Side-chain swaps in a nanobody against an FeS cluster biogenesis protein

The target was an FeS cluster biogenesis domain-containing protein from Thermoactinomycetaceae. Its modelled binding site combined the N-terminal strand and the helix after it with a proline-bearing strand further along the chain and nearby loops.

Target sequence: MQVLISKEAEQAIQRKIPQESPAVLRLSATDDGCGCGATVLYEFNWDYPRPEDVQIPFYGFTLVYDPDSEVYFDPRVKIDYDPSRDSFTVHSDGQIYLMNIRL

Starting nanobody, 121 residues: DVQLQESGGGSVQAGGSLTLSCTASGLDFRYSVMGWYRQAPGKERELIATISGIGAAAYKDSVQGRFIITRDNTGDNTKSTVTLQMNRLKPEDTAVYYCNTFNYRTGDETWGQGTRVTVSS

The predicted pose of the binder on its target:
Amino acid sequence: MQVLISKEAEQAIQRKIPQESPAVLRLSATDDGCGCGATVLYEFNWDYPRPEDVQIPFYGFTLVYDPDSEVYFDPRVKIDYDPSRDSFTVHSDGQIYLMNIRL
Amino acid sequence: DVQLQESGGGSVQAGGSLTLSCTASGLDFRYSVMGWYRQAPGKERELIATISGIGAAAYKDSVQGRFIITRDNTGDNTKSTVTLQMNRLKPEDTAVYYCNTFNYRTGDETWGQGTRVTVSS
Repeated sequence: MQVLISKEAEQAIQRKIPQESPAVLRLSATDDGCGCGATVLYEFNWDYPRPEDVQIPFYGFTLVYDPDSEVYFDPRVKIDYDPSRDSFTVHSDGQIYLMNIRL
Repeated sequence: DVQLQESGGGSVQAGGSLTLSCTASGLDFRYSVMGWYRQAPGKERELIATISGIGAAAYKDSVQGRFIITRDNTGDNTKSTVTLQMNRLKPEDTAVYYCNTFNYRTGDETWGQGTRVTVSS
């Protein structure tokens, strides 16, 4: 999975880095546990690192995801930021995973 | 265009060390994450180490503490050399190792040709 981040989103994330733990930015996806449901819960938030995390270093922060989450994302995931709402959008070219998320 | 030149690799006994090198030219290093993947026979390619344009490194748990990735950017922002120091090598480290660059603003990606590493018991 490749993660693209806009200039505005990168700058906003850098301003929002927690003073204390947790220290990593987590992108995650889980289904309802049956594998037959259409519902996927997406999350984008600060978290503690976990041993099996895939780590992607950016300028001033590290983005992580659990390997099991990767199957619920398209190959390219984009993170954008709207300064007027102080919020992020996580999406691909084909779908929106999260909209209007505050960190 | 980004061009990658890989070097290093070869055969060593378990417990030994090897150094892999990758030089990227034509690179805008500010937004480029560089890294190493490996693929063992019959297995999927896995990311083992990454390093950002400012030298922040991340490792897969299976190599943490044994492998060291470093990056040296040349002064006009067009070349970057990444080195993977592989210590205390184990037979399970046997794989083809690939250098990779990814620009997280444009989505541009370039792969190296691959370098074989063999660790014998």

Every structure and effect described here came from a computer prediction, and none was confirmed by experiment. Residues are numbered sequentially along each chain, without an antibody numbering scheme. Each variant was made from, and compared with, the best design up to that point, called the parent sequence.

In the starting model, the nanobody's CDR3 loop met target residues Gln2 through Lys7, along with Glu10, Phe58 and Arg76. CDR1 and CDR2 gathered around target Pro57, with CDR2 also reaching Gln55 and Tyr59.

In the Val33 to Met variant, the predicted interaction with the target was greatly weakened. This CDR1 valine had rested against target Pro57, and with methionine the nanobody could not be placed reliably. The longer side chain may not have fitted among its neighbours as they were then arranged.

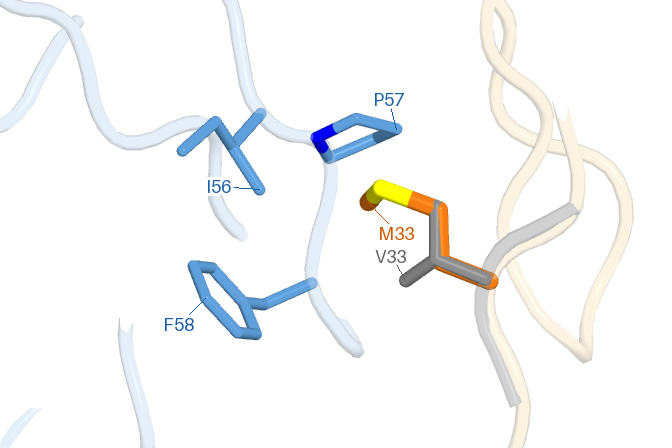
Val33 to Met, overlaid on the parent's pose, with the old side chain gray, the new one orange, and target Ile56, Pro57 and Phe58 blue. Here and below, any dashes link polar atoms that lie close in one sampled model; a bond that most other predictions lack is treated as absent in the text.

For predicted binding, swapping Phe102 to Tyr in CDR3 was very harmful. The phenylalanine ring had lain across target Gln2, Val3 and Leu4, and the variant gave no dependable complex. Tyrosine adds only a hydroxyl, so the site perhaps lacked room or a hydrogen-bond partner for it.

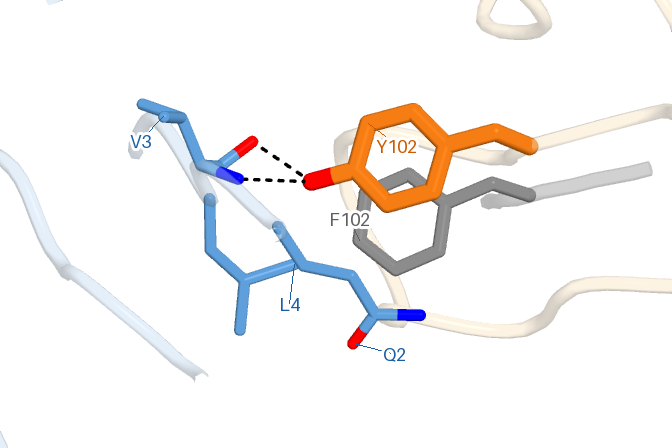
Phe102 to Tyr beside target Gln2, Val3 and Leu4.

When Thr50 to Phe was put into CDR2, predicted affinity fell sharply. Threonine had sat against target Pro57, while the variant's position on the target was uncertain. A bulky ring probably crowded a space suited to a small side chain.

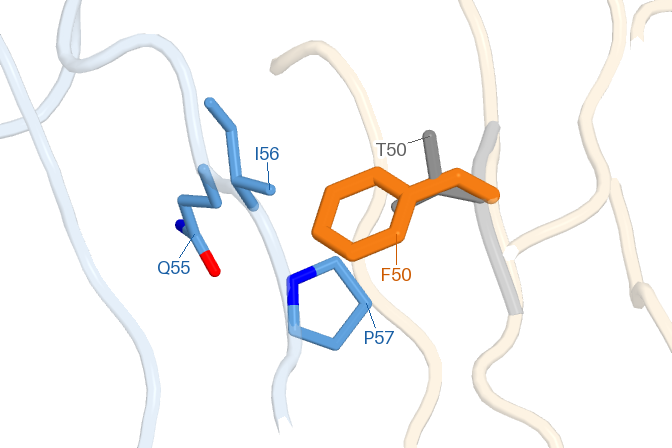
Thr50 to Phe, overlaid on the parent's pose, with target Gln55, Ile56 and Pro57.

In the Gly107 to Pro variant, the modelled interaction was much weaker. The backbone of this CDR3 glycine had formed a hydrogen bond with target Arg76, and no trustworthy arrangement emerged with proline. Proline restricts the backbone and lacks an amide hydrogen, either of which could have upset the loop.

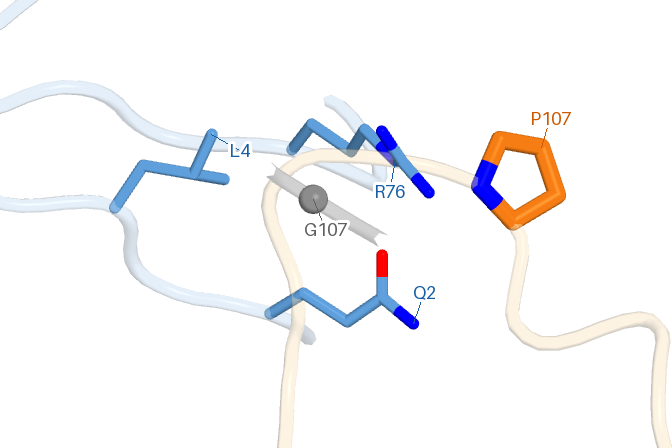
Gly107 to Pro, overlaid on the parent's pose, with target Gln2, Leu4 and Arg76.

For predicted binding, swapping the nanobody's own Tyr59 to His was inconsequential. Neither residue at this CDR2 position made a consistent contact with the target, which likely explained the tolerance. The swap was not kept.

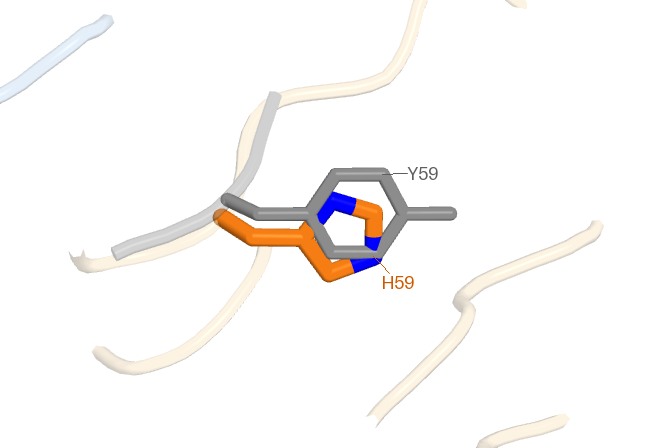
Nanobody Tyr59 to His, with no target residue near enough to draw.

When Gly107 to Met was put into the binder, expected affinity dropped steeply. Glycine's backbone bond to target Arg76 gave way to a complex too uncertain to interpret. A long side chain may have clashed there, or the loop may have needed backbone angles that glycine adopts most easily.

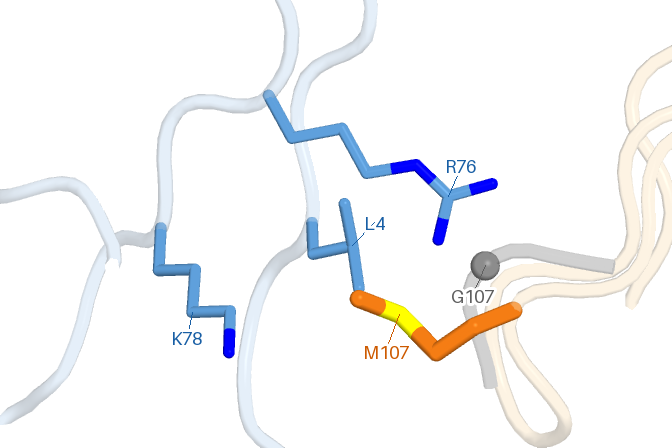
Gly107 to Met, overlaid on the parent's pose, with target Leu4, Arg76 and Lys78.

In the Phe102 to Met variant, the computed interaction was severely weakened. The ring that had covered target Gln2, Val3 and Leu4 was gone, and the nanobody found no clear placement. Methionine is hydrophobic but flexible, which suggested that phenylalanine's flat, rigid shape mattered too.

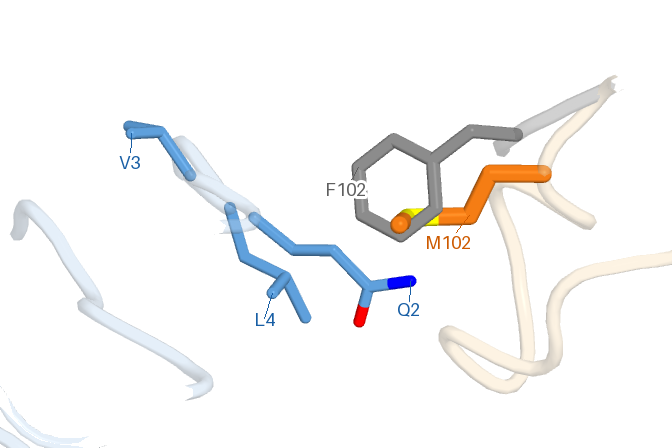
Phe102 to Met, overlaid on the parent's pose, with target Gln2, Val3 and Leu4.

For modelled binding, Ile54 to Leu in CDR2 made little difference. Both side chains leaned on target Tyr59, so this contact apparently accepted either branching pattern in a hydrophobic residue of the same size. The parent sequence retained isoleucine.

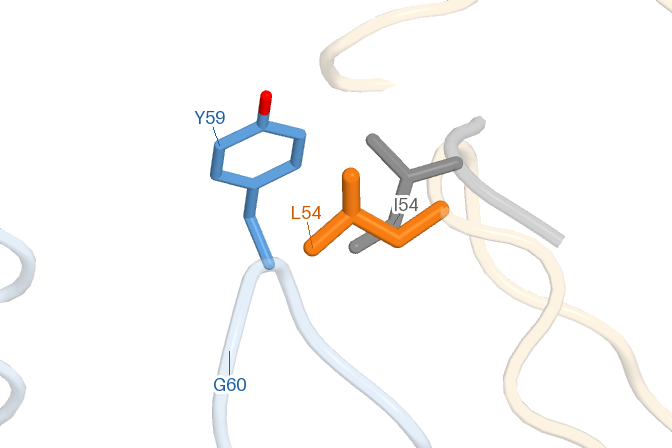
Ile54 to Leu beside target Tyr59 and Gly60.

When Thr50 to Asp was introduced, predicted affinity fell, though less than it had with phenylalanine. Threonine had touched target Pro57, whereas aspartate left the binding geometry unresolved. Aspartate is similar in size, so the likely cost was placing a charge against the nonpolar proline ring.

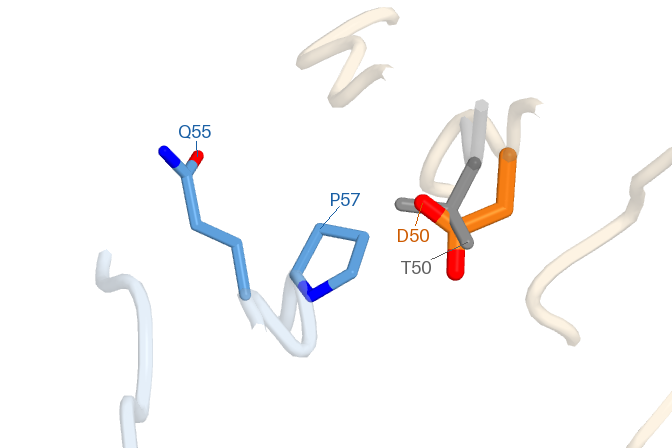
Thr50 to Asp beside target Gln55 and Pro57.

In the Arg105 to Lys variant, the predicted interaction was far weaker. This CDR3 arginine had hydrogen-bonded to the backbone of target Ile5, lain along Ser6 and Lys7, and formed a salt bridge with Glu10. Lysine kept the charge but yielded no reliable complex, suggesting that arginine's reach and multiple hydrogen-bond donors were needed.

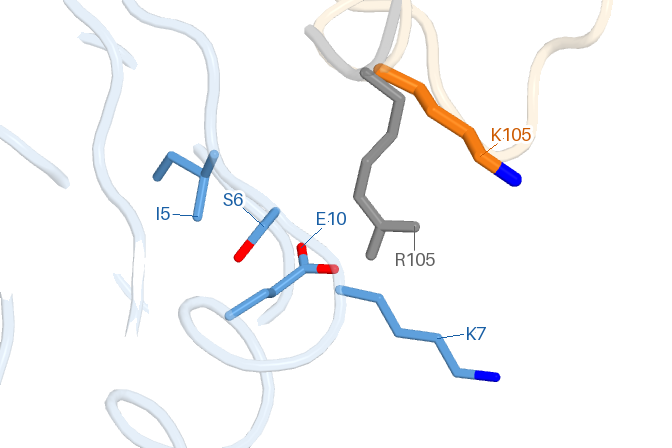
Arg105 to Lys, overlaid on the parent's pose, with target Ile5, Ser6, Lys7 and Glu10.

For computed binding, Tyr104 to Asn in CDR3 was highly damaging. Tyrosine had paired backbone to backbone with target Ile5, hydrogen-bonded to Glu10, and pressed against Glu10 and Phe58. The variant's contacts could not be established, but asparagine was probably too short to replace the ring and its hydroxyl.

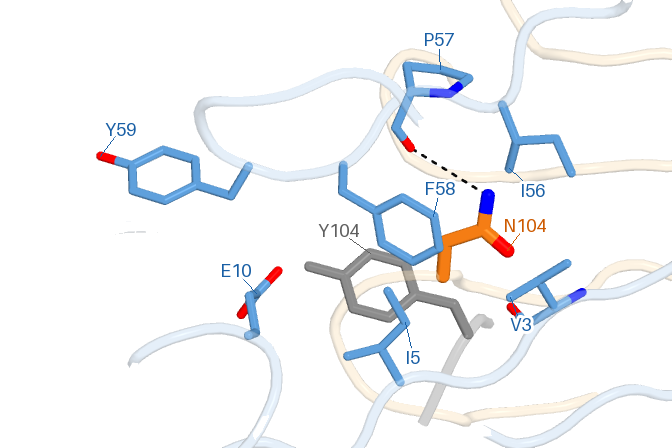
Tyr104 to Asn among target residues including Ile5, Glu10 and Phe58.

When Thr106 to Ser was put into CDR3, predicted affinity held. Both residues only grazed target Leu4, so threonine's extra methyl group seemed to contribute little despite its sensitive neighbours. The parent sequence stayed unchanged.

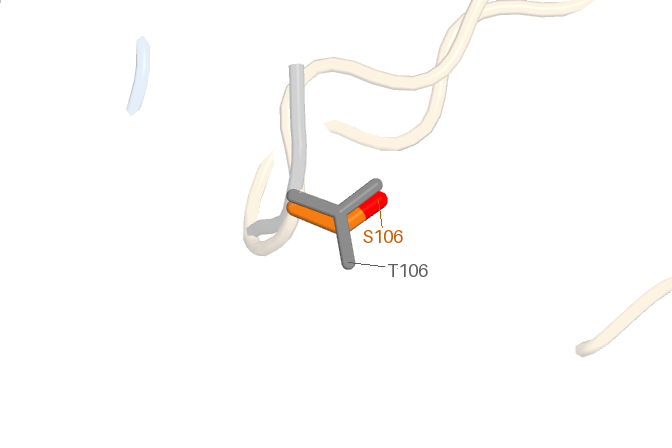
Thr106 to Ser, with no target residue near enough to draw.

In the Gly107 to Ser variant, the modelled interaction was greatly weakened. Where glycine had bonded to target Arg76 through its backbone, serine produced no convincing fit. That even a small side chain fared like proline and methionine pointed to a need for glycine's flexibility or minimal bulk.

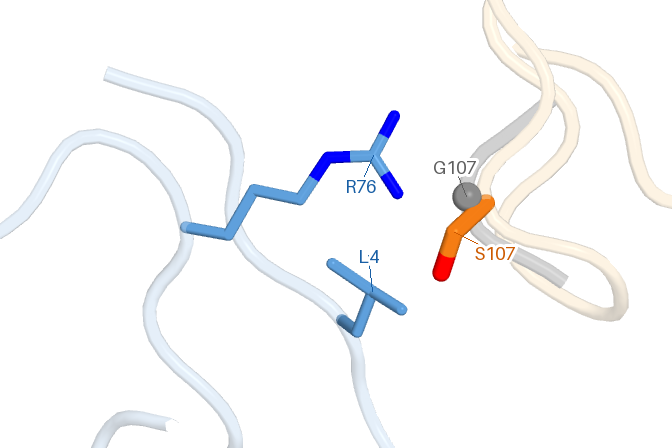
Gly107 to Ser, overlaid on the parent's pose, with target Leu4 and Arg76.

For predicted binding, Arg105 to Pro was very harmful. Proline could not reproduce arginine's salt bridge to target Glu10 or donate a hydrogen bond to Ile5, and the complex became poorly defined. Since lysine had also fared badly, losing arginine may have been enough, whatever proline did to the backbone.

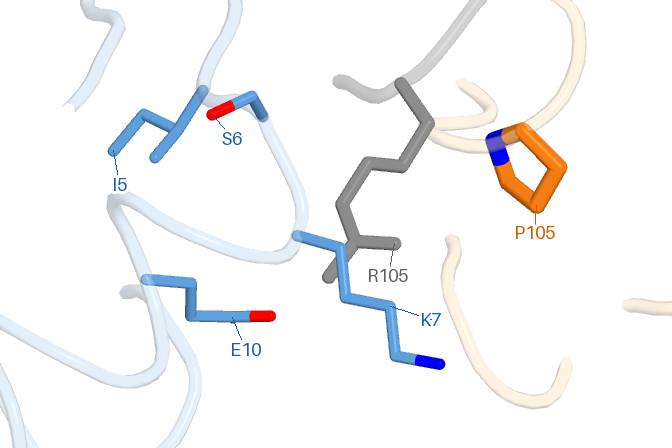
Arg105 to Pro, overlaid on the parent's pose, with target Ile5, Ser6, Lys7 and Glu10.

When Glu109 to His was put into CDR3, expected affinity fell a long way. Glutamate had hydrogen-bonded to target Gln2, and the variant had no settled position. Histidine may have missed that bond, and it also removed a negative charge from a loop facing target Arg76.

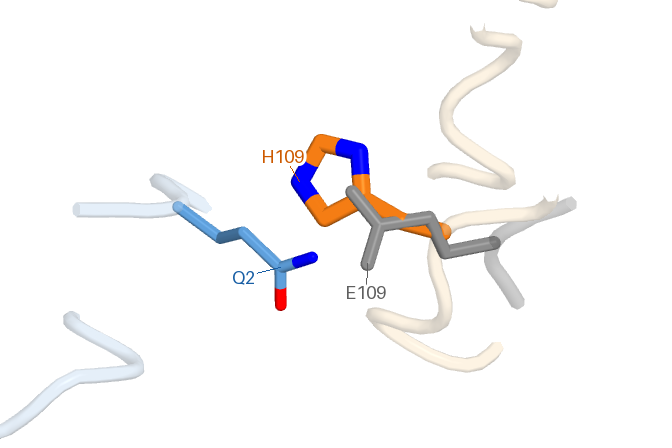
Glu109 to His, overlaid on the parent's pose, with target Gln2.

In the Ser52 to Asn variant, the predicted interaction was strengthened. This CDR2 serine had rested on target Pro57, while asparagine only brushed Pro57, Phe58 and Tyr59, so its own contacts did not explain the gain. Elsewhere, nanobody Arg30 gained a backbone hydrogen bond to target Tyr59, Ala56 met target Pro57, and Glu109 formed a salt bridge with target Arg76, although Thr50 lost its contact with the proline. The benefit probably came from this wider resettling. The variant became the parent sequence.

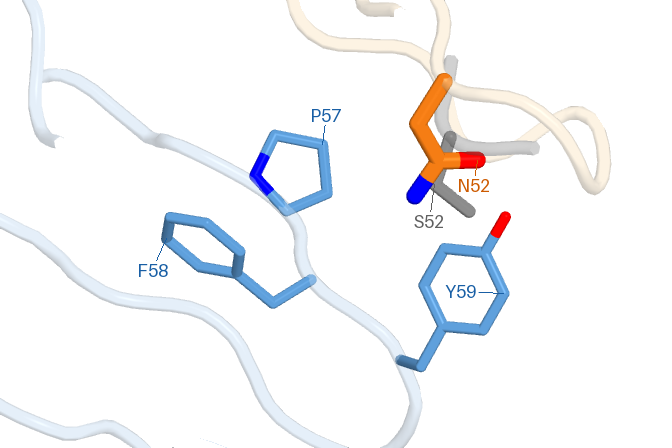
Ser52 to Asn beside target Pro57, Phe58 and Tyr59.

For predicted binding, Val33 to Met, now made alongside Asn52, was beneficial. Valine had no consistent target contact in this parent, whereas methionine reached target Pro57 and Phe58. Nanobody Asn52 gained a hydrogen bond to the backbone of target Phe58 and settled against target Tyr59, while Thr50 returned to the proline and Ala56 left it. The same swap had been very costly alongside Ser52, so asparagine had apparently created an arrangement in which the longer side chain was useful. Both swaps were carried forward.

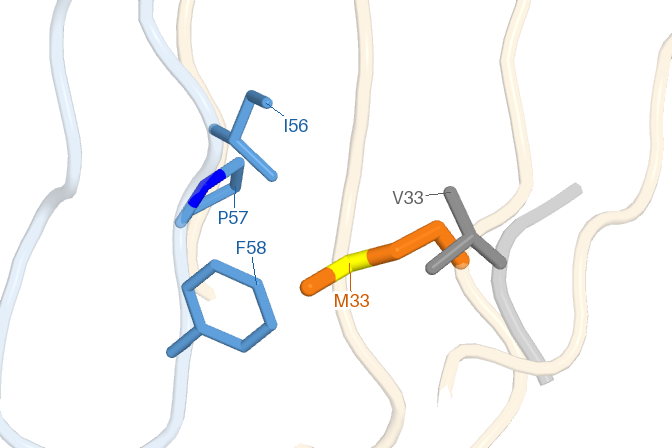
Val33 to Met beside target Ile56, Pro57 and Phe58.

When Phe29 to Tyr was put into CDR1, predicted affinity rose. Either ring made only glancing contact with target Tyr59, so the contacts did not account for the improvement. The hydroxyl might have suited a partly exposed position or steadied the loop. This swap was also kept.

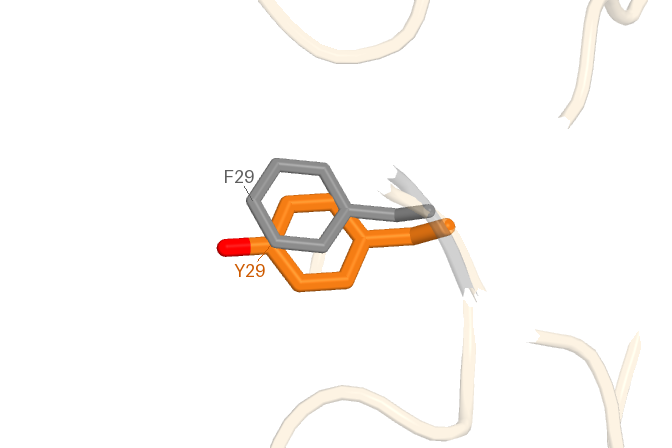
Phe29 to Tyr, with no target residue near enough to draw.

The best design overall combined Phe29 to Tyr, Val33 to Met and Ser52 to Asn. Its predicted binding was far better than that of the starting nanobody, and its interface was modelled with confidence.

Final sequence: DVQLQESGGGSVQAGGSLTLSCTASGLDYRYSMMGWYRQAPGKERELIATINGIGAAAYKDSVQGRFIITRDNTGDNTKSTVTLQMNRLKPEDTAVYYCNTFNYRTGDETWGQGTRVTVSS

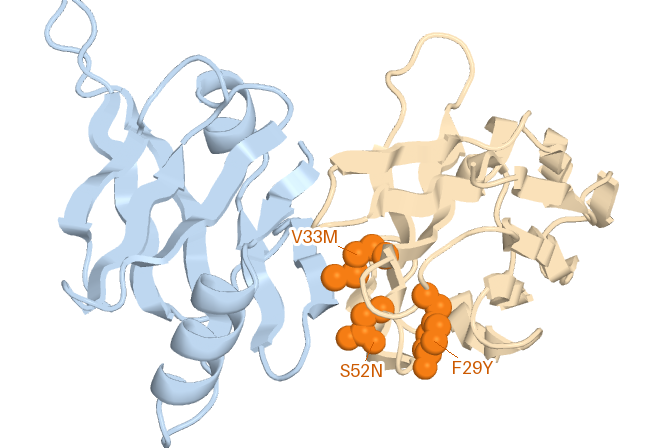
The final complex, with the target pale blue, the nanobody pale orange, and the side chains that differ from the start as orange spheres.

Against the target's N-terminal strand and helix, the predictions favored keeping the CDR3 contacts intact. That meant a plain aromatic ring at Phe102, a ring with a hydroxyl at Tyr104, and Arg105 linking the backbone of target Ile5 with Glu10. It also meant no side chain at Gly107 and an acidic Glu109 to meet target Gln2 and Arg76. Even conservative swaps, such as tyrosine at 102, lysine at 105 or serine at 107, were strongly disfavored.

The room for improvement lay around target Pro57, Phe58 and Tyr59. There the predictions favored nanobody Asn52, which in the final model hydrogen-bonded to the backbones of target Pro57 and Phe58, together with a long, hydrophobic Met33 and a peripheral Tyr29. Nanobody position 54 accepted isoleucine or leucine, while position 50 did best with small, uncharged threonine. The choices to avoid on this side were a bulky ring or a negative charge at 50, and methionine at 33 while 52 was still serine.